Designing a minibinder against a bacterial hemerythrin domain-containing protein

Target sequence: MSLLREAPGFDDPVGLLAACHGRIEDQCAMLVRLPAHLQANGPDEAARRAGERALRYFETAGRHHHTDEDEDLFPLLLRRAGIAGESALARLIGELGVQHLELERLWLGLRPLLERIREGDVVAPDDLPVEAFAHVYRRHMSREDEQVLPYARRVLSEDERRVLGECMARRREAVPGGAPRSPRG

Starting binder: MSDFEKKIKKFRKKIARFLHELLISVQKKFLEFQDESGEEDTEEFELFFEIRRKLRRKIRKIQ

The two are predicted to dock like this:
Amino acid sequence: MSLLREAPGFDDPVGLLAACHGRIEDQCAMLVRLPAHLQANGPDEAARRAGERALRYFETAGRHHHTDEDEDLFPLLLRRAGIAGESALARLIGELGVQHLELERLWLGLRPLLERIREGDVVAPDDLPVEAFAHVYRRHMSREDEQVLPYARRVLSEDERRVLGECMARRREAVPGGAPRSPRG
Amino acid sequence: MSDFEKKIKKFRKKIARFLHELLISVQKKFLEFQDESGEEDTEEFELFFEIRRKLRRKIRKIQ
Repeated sequence: MSLLREAPGFDDPVGLLAACHGRIEDQCAMLVRLPAHLQANGPDEAARRAGERALRYFETAGRHHHTDEDEDLFPLLLRRAGIAGESALARLIGELGVQHLELERLWLGLRPLLERIREGDVVAPDDLPVEAFAHVYRRHMSREDEQVLPYARRVLSEDERRVLGECMARRREAVPGGAPRSPRG
Repeated sequence: MSDFEKKIKKFRKKIARFLHELLISVQKKFLEFQDESGEEDTEEFELFFEIRRKLRRKIRKIQ
């Protein structure tokens, strides 16, 4: 049974970053549904699990994802863009860096509300800024998927990809949780 | 956790949030400066990301 596609591992770090965007989208979709769920049901067991799931994801794997890009991938791409004279790409990477910080700010606002929901406390559905959070994230990921990651696939050498993968793996060994890894049966 | 420990933890979160907002403002100003020059210097972007990395690590330790 070799018909199954092998999921990315640390030997395909750009593929891992792209796969993380799928997981982030899953979290965004869950969060966007949460206000209507709270309106209809209050902070029931499903709402508490949704809060816990989002907290766990964005405090571990989500943080790793931004760090992989900010500390390892983007510096490599900036060096390549400088060599190739591609100043528009450097501008795009700078803008994506601002978006990482803005997403972290939005998360810091959302986090305490999700903590209350996890504990079963009443949170007004209209107080949850999940639409803004999801909108900014989705736009951010789209720019990366369409412009940054394809560029990385074209320009990073085999050695640069290997080093990037090692950095990503080492980061997850030092701060466990939510680490990207190949799906395994 | 004591009331004092809870107050210290809450204060640390407020300071970290303030420093994070400052970092956003600094990065936006960096981009504005790059626009004003009319030339985007990838070496300055690389240096900025290195400085940004160090600052973010310190902010995380405050939290």

Nothing here rests on binding measurements: every structure and every effect is a prediction.

1. Q: In the starting binder's second helix, T42 touches target A81 and G82, while F49 lies against target F74, L78, I93 and G94. Do the swaps T42->V and F49->H together hurt binding? A: Yes, predicted binding is far worse, so the start remains the baseline, the best design so far. No reliable bound arrangement emerges, and this candidate cannot separate the two swaps.

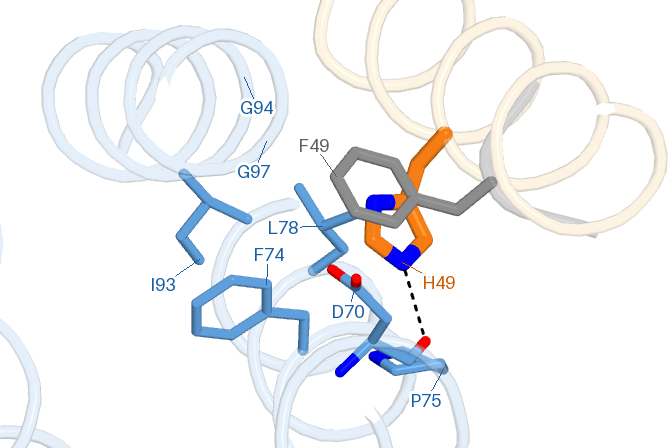
F49->H near target F74, L78 and I93, with the old side chain gray, the new one orange and the target's residues blue. The close-ups each come from a single predicted structure, whose polar contacts are dashed; some don't hold up in repeat predictions, and the text doesn't count them.

2. Q: Does F49->H alone, at that same patch of target F74, L78, I93 and G94, sacrifice binding strength? A: Yes, predicted strength falls, and the baseline stays. Histidine makes no lasting contact with the target. Its smaller, more polar ring probably suits this greasy surface less well than phenylalanine.

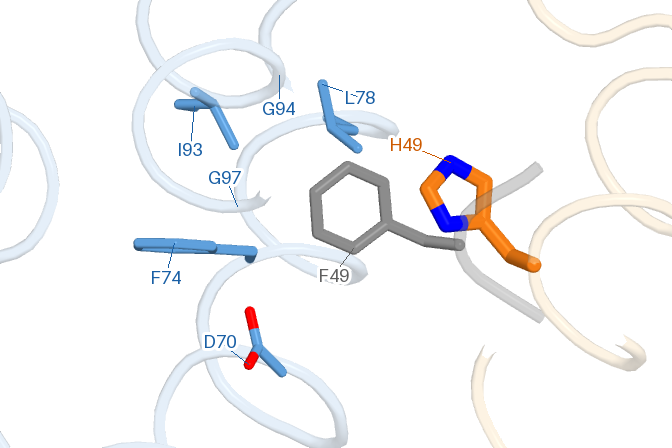
F49->H with target F74, L78, I93 and G94.

3. Q: R17, in the binder's first helix, only grazes target L108. How does R17->M affect the bound state? A: The modelled complex is stabilised, and this candidate becomes the baseline. M17 settles against L108, although binder R60 loses its hydrogen bond to target T67. A flexible, nonpolar side chain is plausibly a better neighbour for leucine than a charged one.

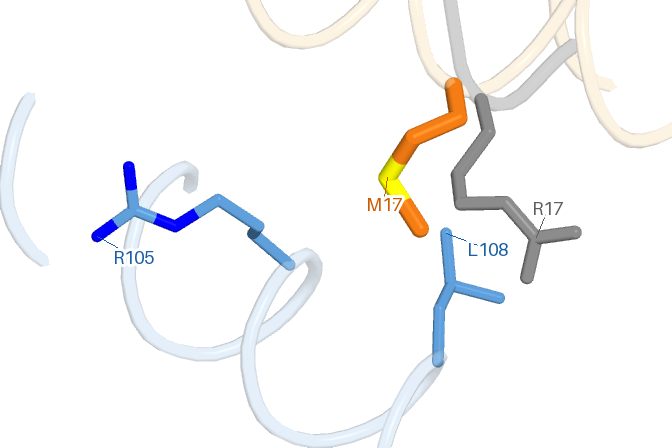
R17->M with target R105 and L108.

4. Q: Binder I24, in the first helix, rests on target L101, E102 and R105, and binder T42 meets target A81, G82 and A90. Should I worry about combining I24->H and T42->K? A: Yes, binding is predicted to worsen greatly, and neither swap is kept. The binder finds no dependable placement. Lost nonpolar packing at 24 or a long, charged residue at 42 could be responsible.

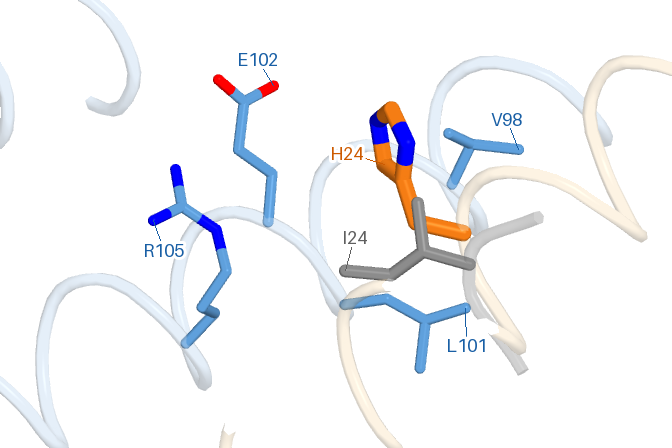
I24->H with target V98, L101, E102 and R105.

5. Q: Binder F49 still covers target F74, L78, I93 and G94. With M17 in place, would F49->H help or hurt the interaction? A: Hurt, by prediction, so F49 stays. H49 again holds no steady contact, and binder H20 loses its hydrogen bond to the backbone of target L101. A new salt bridge from binder K9 to target E115 apparently cannot compensate.

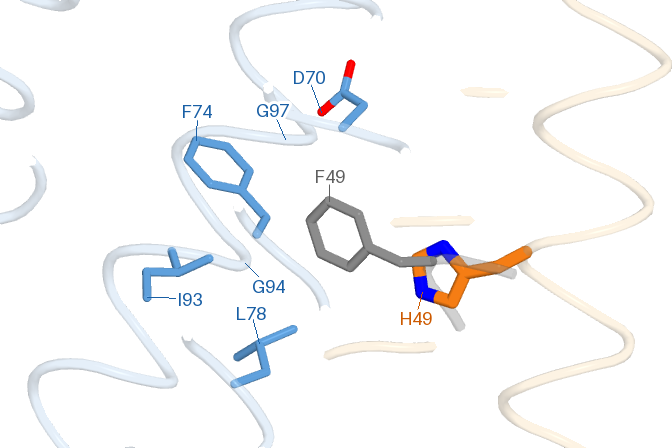
F49->H beside target F74, L78, I93 and G97.

6. Q: Does I24->Q, on its own, hurt binding where the binder's isoleucine meets target L101, E102 and R105? A: Yes, computed binding is much poorer, and the swap is dropped. Q24 reaches L101 and E102 but not R105. Salt bridges from binder E21 to target R105 and from binder K28 to target E102 also vanish. The branched, nonpolar isoleucine may seat this helix so that its neighbours can pair.

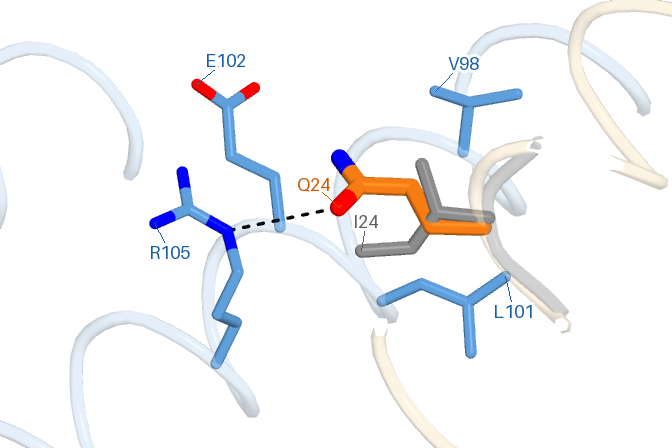
I24->Q with target L101, E102 and R105.

7. Q: Binder E21, in the first helix, leans on target R105 and forms a salt bridge with it. Does E21->F sacrifice binding strength? A: Yes, a great deal of predicted strength is lost, so the baseline holds. F21 finds no steady partner, and binder F45 loses contact with target R91 and G94. The arginine seems to want an opposite charge, which an aromatic ring cannot supply.

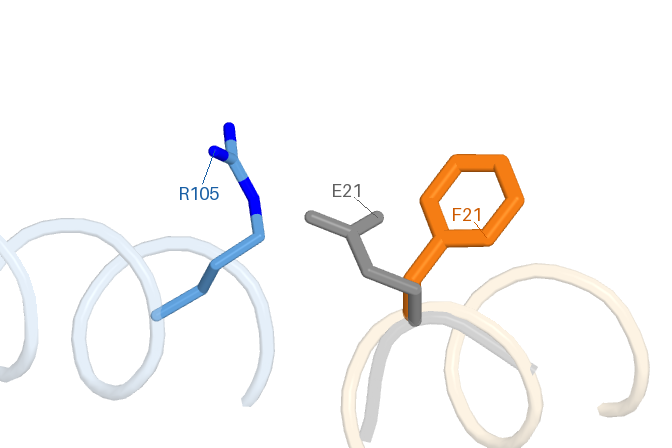
E21->F with target R105.

8. Q: Binder R52, in the second helix, forms a salt bridge with target D70, hydrogen-bonds to the backbone of target G97, and lies against G97 and L101. How would you characterise the impact of R52->K? A: The modelled bound state is strongly destabilised, and R52 stays. Lysine keeps the D70 bridge and the L101 contact but loses G97. Charge alone appears insufficient: arginine's longer, forked end can serve several partners at once.

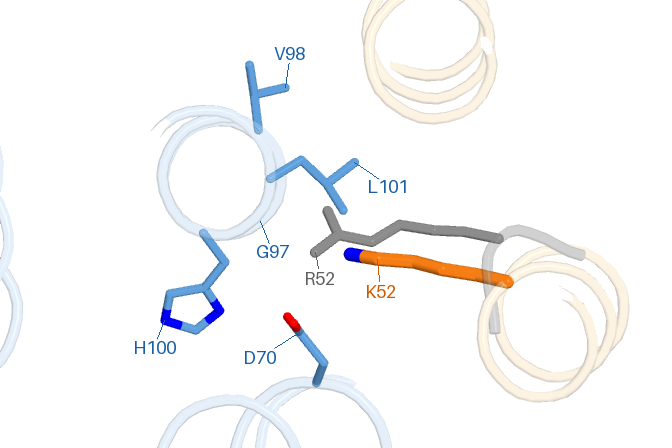
R52->K with target D70, G97 and L101.

9. Q: Binder L23, in the first helix, sits against target L101. Is there reason to fear that L23->F wrecks binding? A: Yes, the prediction is far worse, and the swap is set aside. No trustworthy complex is modelled, so there are no contacts to explain why. One possibility is that the rigid ring is too bulky here.

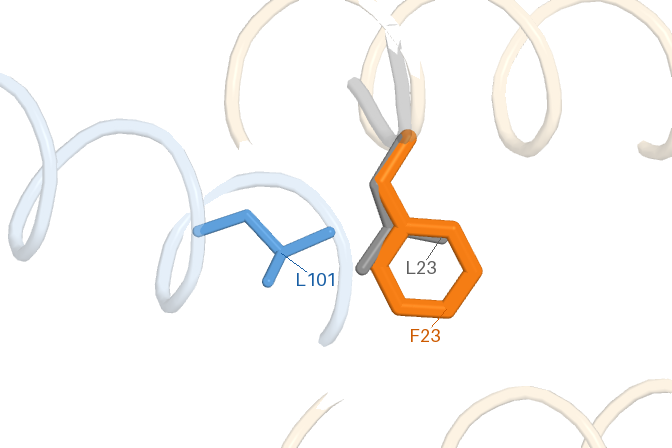
L23->F with target L101.

10. Q: Binder D35, late in the first helix, makes a salt bridge with target R91. Would D35->N help or hurt? A: It is expected to hurt, leaving the baseline unchanged. N35 touches R91 and hydrogen-bonds to it, but the salt bridge is gone, as is binder L31's packing against that arginine. Because the two side chains are similar in shape, the missing charge is the likely cause.

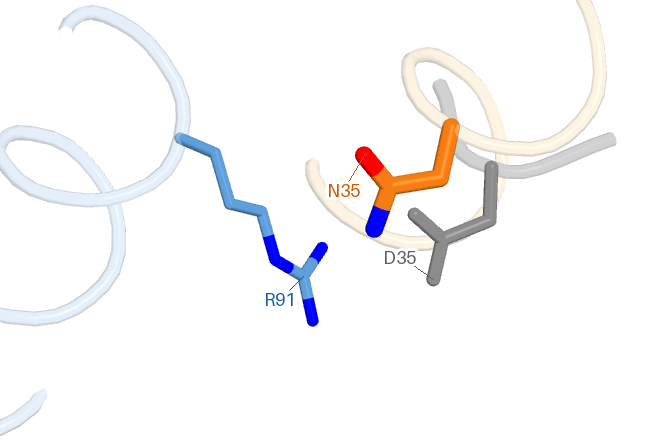
D35->N with target R91.

11. Q: Binder R52 engages target D70, G97 and L101. Further along its helix, binder R60 pairs with target E104 while lying near the like-charged target R63. Do R52->E and R60->N together hurt binding? A: Yes, predicted binding suffers badly, and both are discarded. No convincing bound structure results. Glutamate may be repelled by D70, and asparagine cannot form a salt bridge with E104, but their separate effects are unknown.

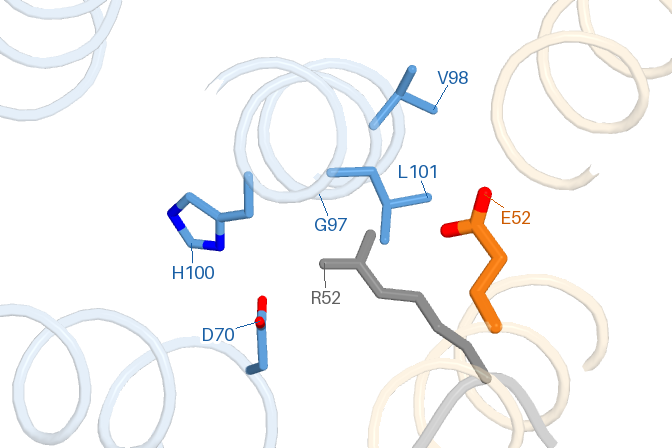
R52->E with target D70, G97, H100 and L101.

12. Q: Does R52->N alone sacrifice strength, where the binder's arginine spans target D70, G97 and L101? A: Yes, computed strength declines, so R52 remains. The short, neutral asparagine only brushes L101. Like lysine, it loses the G97 backbone hydrogen bond, suggesting that this bond matters. The contacts do not explain why asparagine fares less badly than lysine.

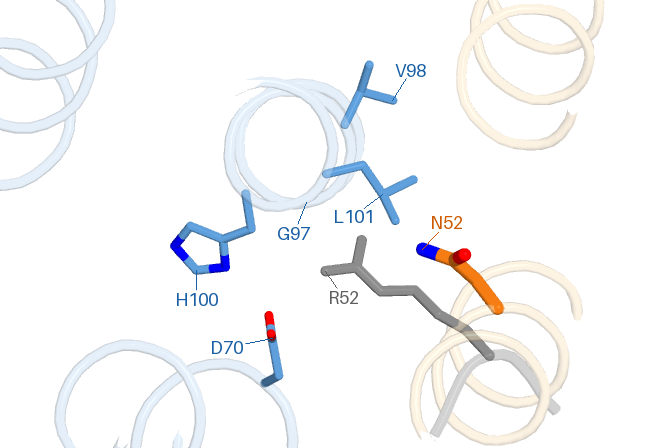
R52->N with target D70, G97 and L101.

13. Q: Binder D35 pairs with target R91, and binder F45, in the second helix, lies on target L78, A90, R91 and G94. What do D35->E and F45->Y together do to the bound state? A: They stabilise it in the model, and both join M17 in the baseline. E35 keeps the salt bridge and also packs against R91, while Y45 touches the same residues as F45. Glutamate's extra reach or tyrosine's hydroxyl might help, but neither swap is tested alone.

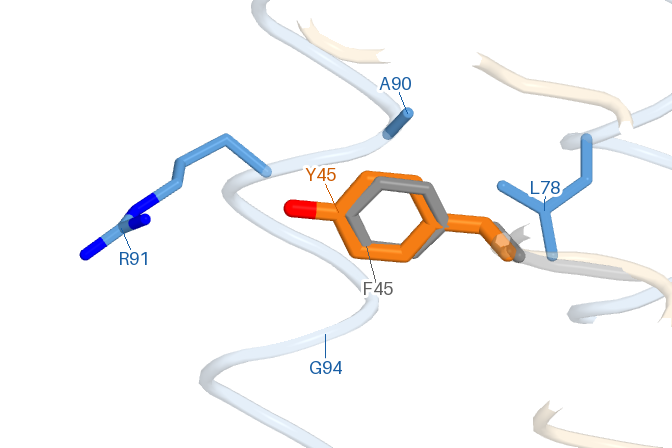
F45->Y with target L78, A90, R91 and G94.

14. Q: In this baseline, binder F49 contacts target F74, L78, I93, G94 and G97. Should F49->H worry me here? A: Yes, binding is predicted to be much worse, and the swap is rejected. Histidine once more has no stable contact, and binder L31 loses its backbone hydrogen bond to target R91. The neighbouring tyrosine apparently cannot make up for the lost nonpolar ring.

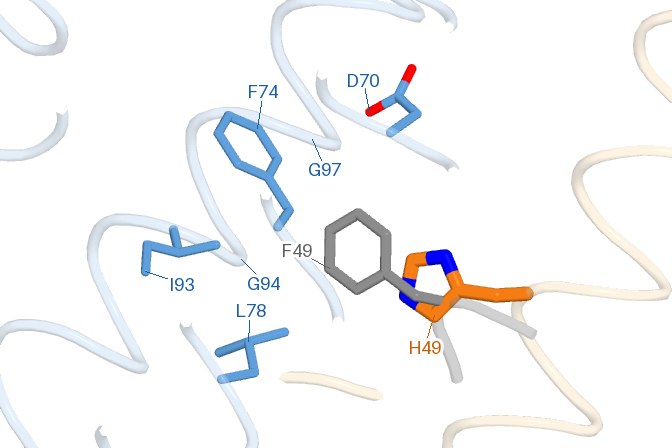
F49->H among target F74, L78, I93, G94 and G97.

15. Q: Would F49->V help or hurt, replacing the binder ring that covers target F74, L78, I93, G94 and G97? A: The prediction is that it hurts, so F49 is retained. V49 leaves that patch and touches only target E71. Valine is nonpolar but short, so together with the histidine results, this suggests the site needs both size and hydrophobic character.

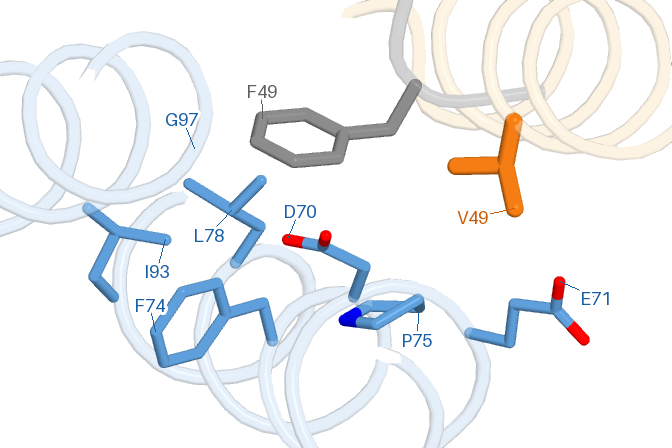
F49->V with target E71, F74, L78 and I93.

16. Q: Binder R57, late in the second helix, forms a salt bridge with target E71. Does R57->P hurt binding? A: Yes, modelled binding weakens, and the baseline stands. P57 keeps no regular contact with the target. Proline removes the charge and, lacking a backbone amide hydrogen, tends to disrupt helices. Either effect could contribute.

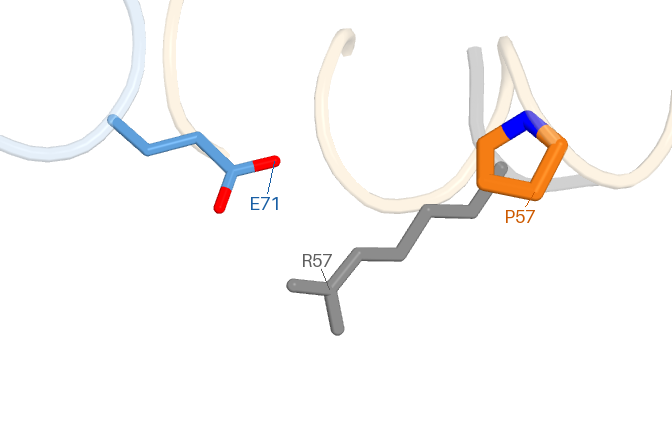
R57->P with target E71.

17. Q: Binder E46, in the second helix, rests on target L78 and R79 and hydrogen-bonds to the R79 backbone. Does E46->I sacrifice binding strength? A: Yes, predicted strength drops, so E46 stays. Isoleucine touches the same residues without the hydrogen bond, and binder Q27 loses its bond to the backbone of target G94. An acidic side chain probably suits the neighbourhood of R79 better than a purely nonpolar one.

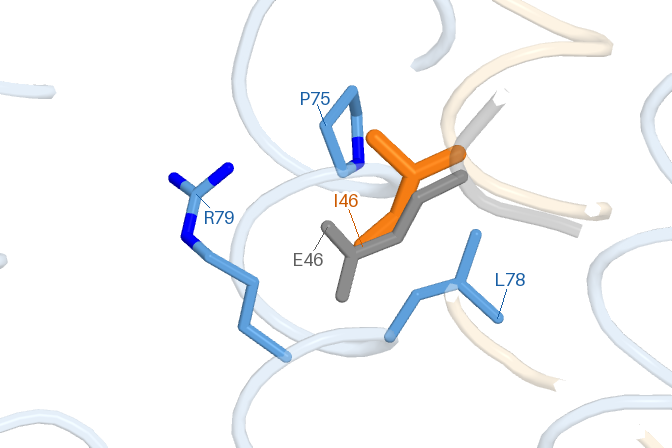
E46->I with target P75, L78 and R79.

18. Q: Binder E21 lies against target R105 and pairs with its charge. How would you describe the effect of E21->D on the bound state? A: It is predicted to be stabilised, making this candidate the baseline. D21 preserves the packing and salt bridge, and binder M17 now touches R105 too, though binder E46 loses its hydrogen bond to the backbone of target R79. The shorter acid may hold R105 in a more favourable position.

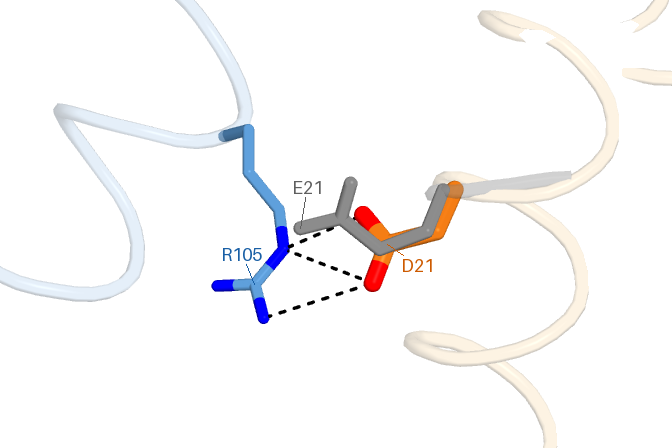
E21->D with target R105.

The best design overall carries R17->M, E21->D, D35->E and F45->Y. It is predicted to bind far better than the start, with a confidently modelled interface.

Final binder: MSDFEKKIKKFRKKIAMFLHDLLISVQKKFLEFQEESGEEDTEEYELFFEIRRKLRRKIRKIQ

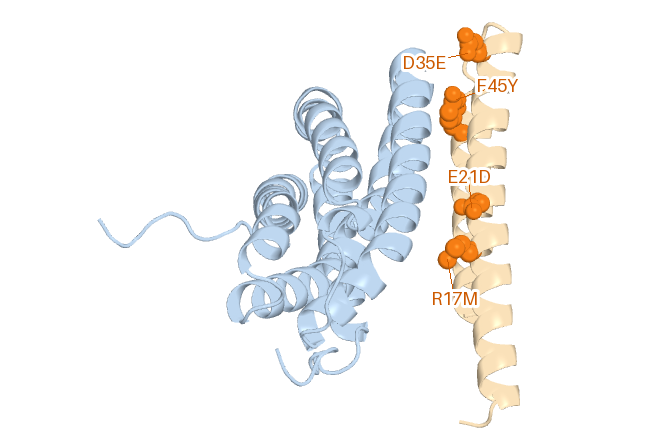
The whole final complex, with the target pale blue, the binder pale orange and the side chains that differ from the start as orange spheres.

What does this target want? The predictions favor nonpolar packing flanked by matched charges. Binder position 49 does best with phenylalanine over target F74, L78 and I93, beside an aromatic residue at 45. Binder L23 and I24 cover target L101, and methionine is preferred to arginine at binder position 17.

Around them, the predictions favor acids facing the target's arginines: binder D21 at R105, E46 at R79, and E35 at R91, although E35 is tested only together with Y45. They also favor binder R52, which links target D70 to the G97 backbone, and binder R57 opposite target E71.

The binder swaps to avoid, on these predictions, are histidine or valine at 49, glutamine at 24, phenylalanine at 23, proline at 57, uncharged replacements for the acids at 21, 35 and 46, and replacements for R52, even lysine.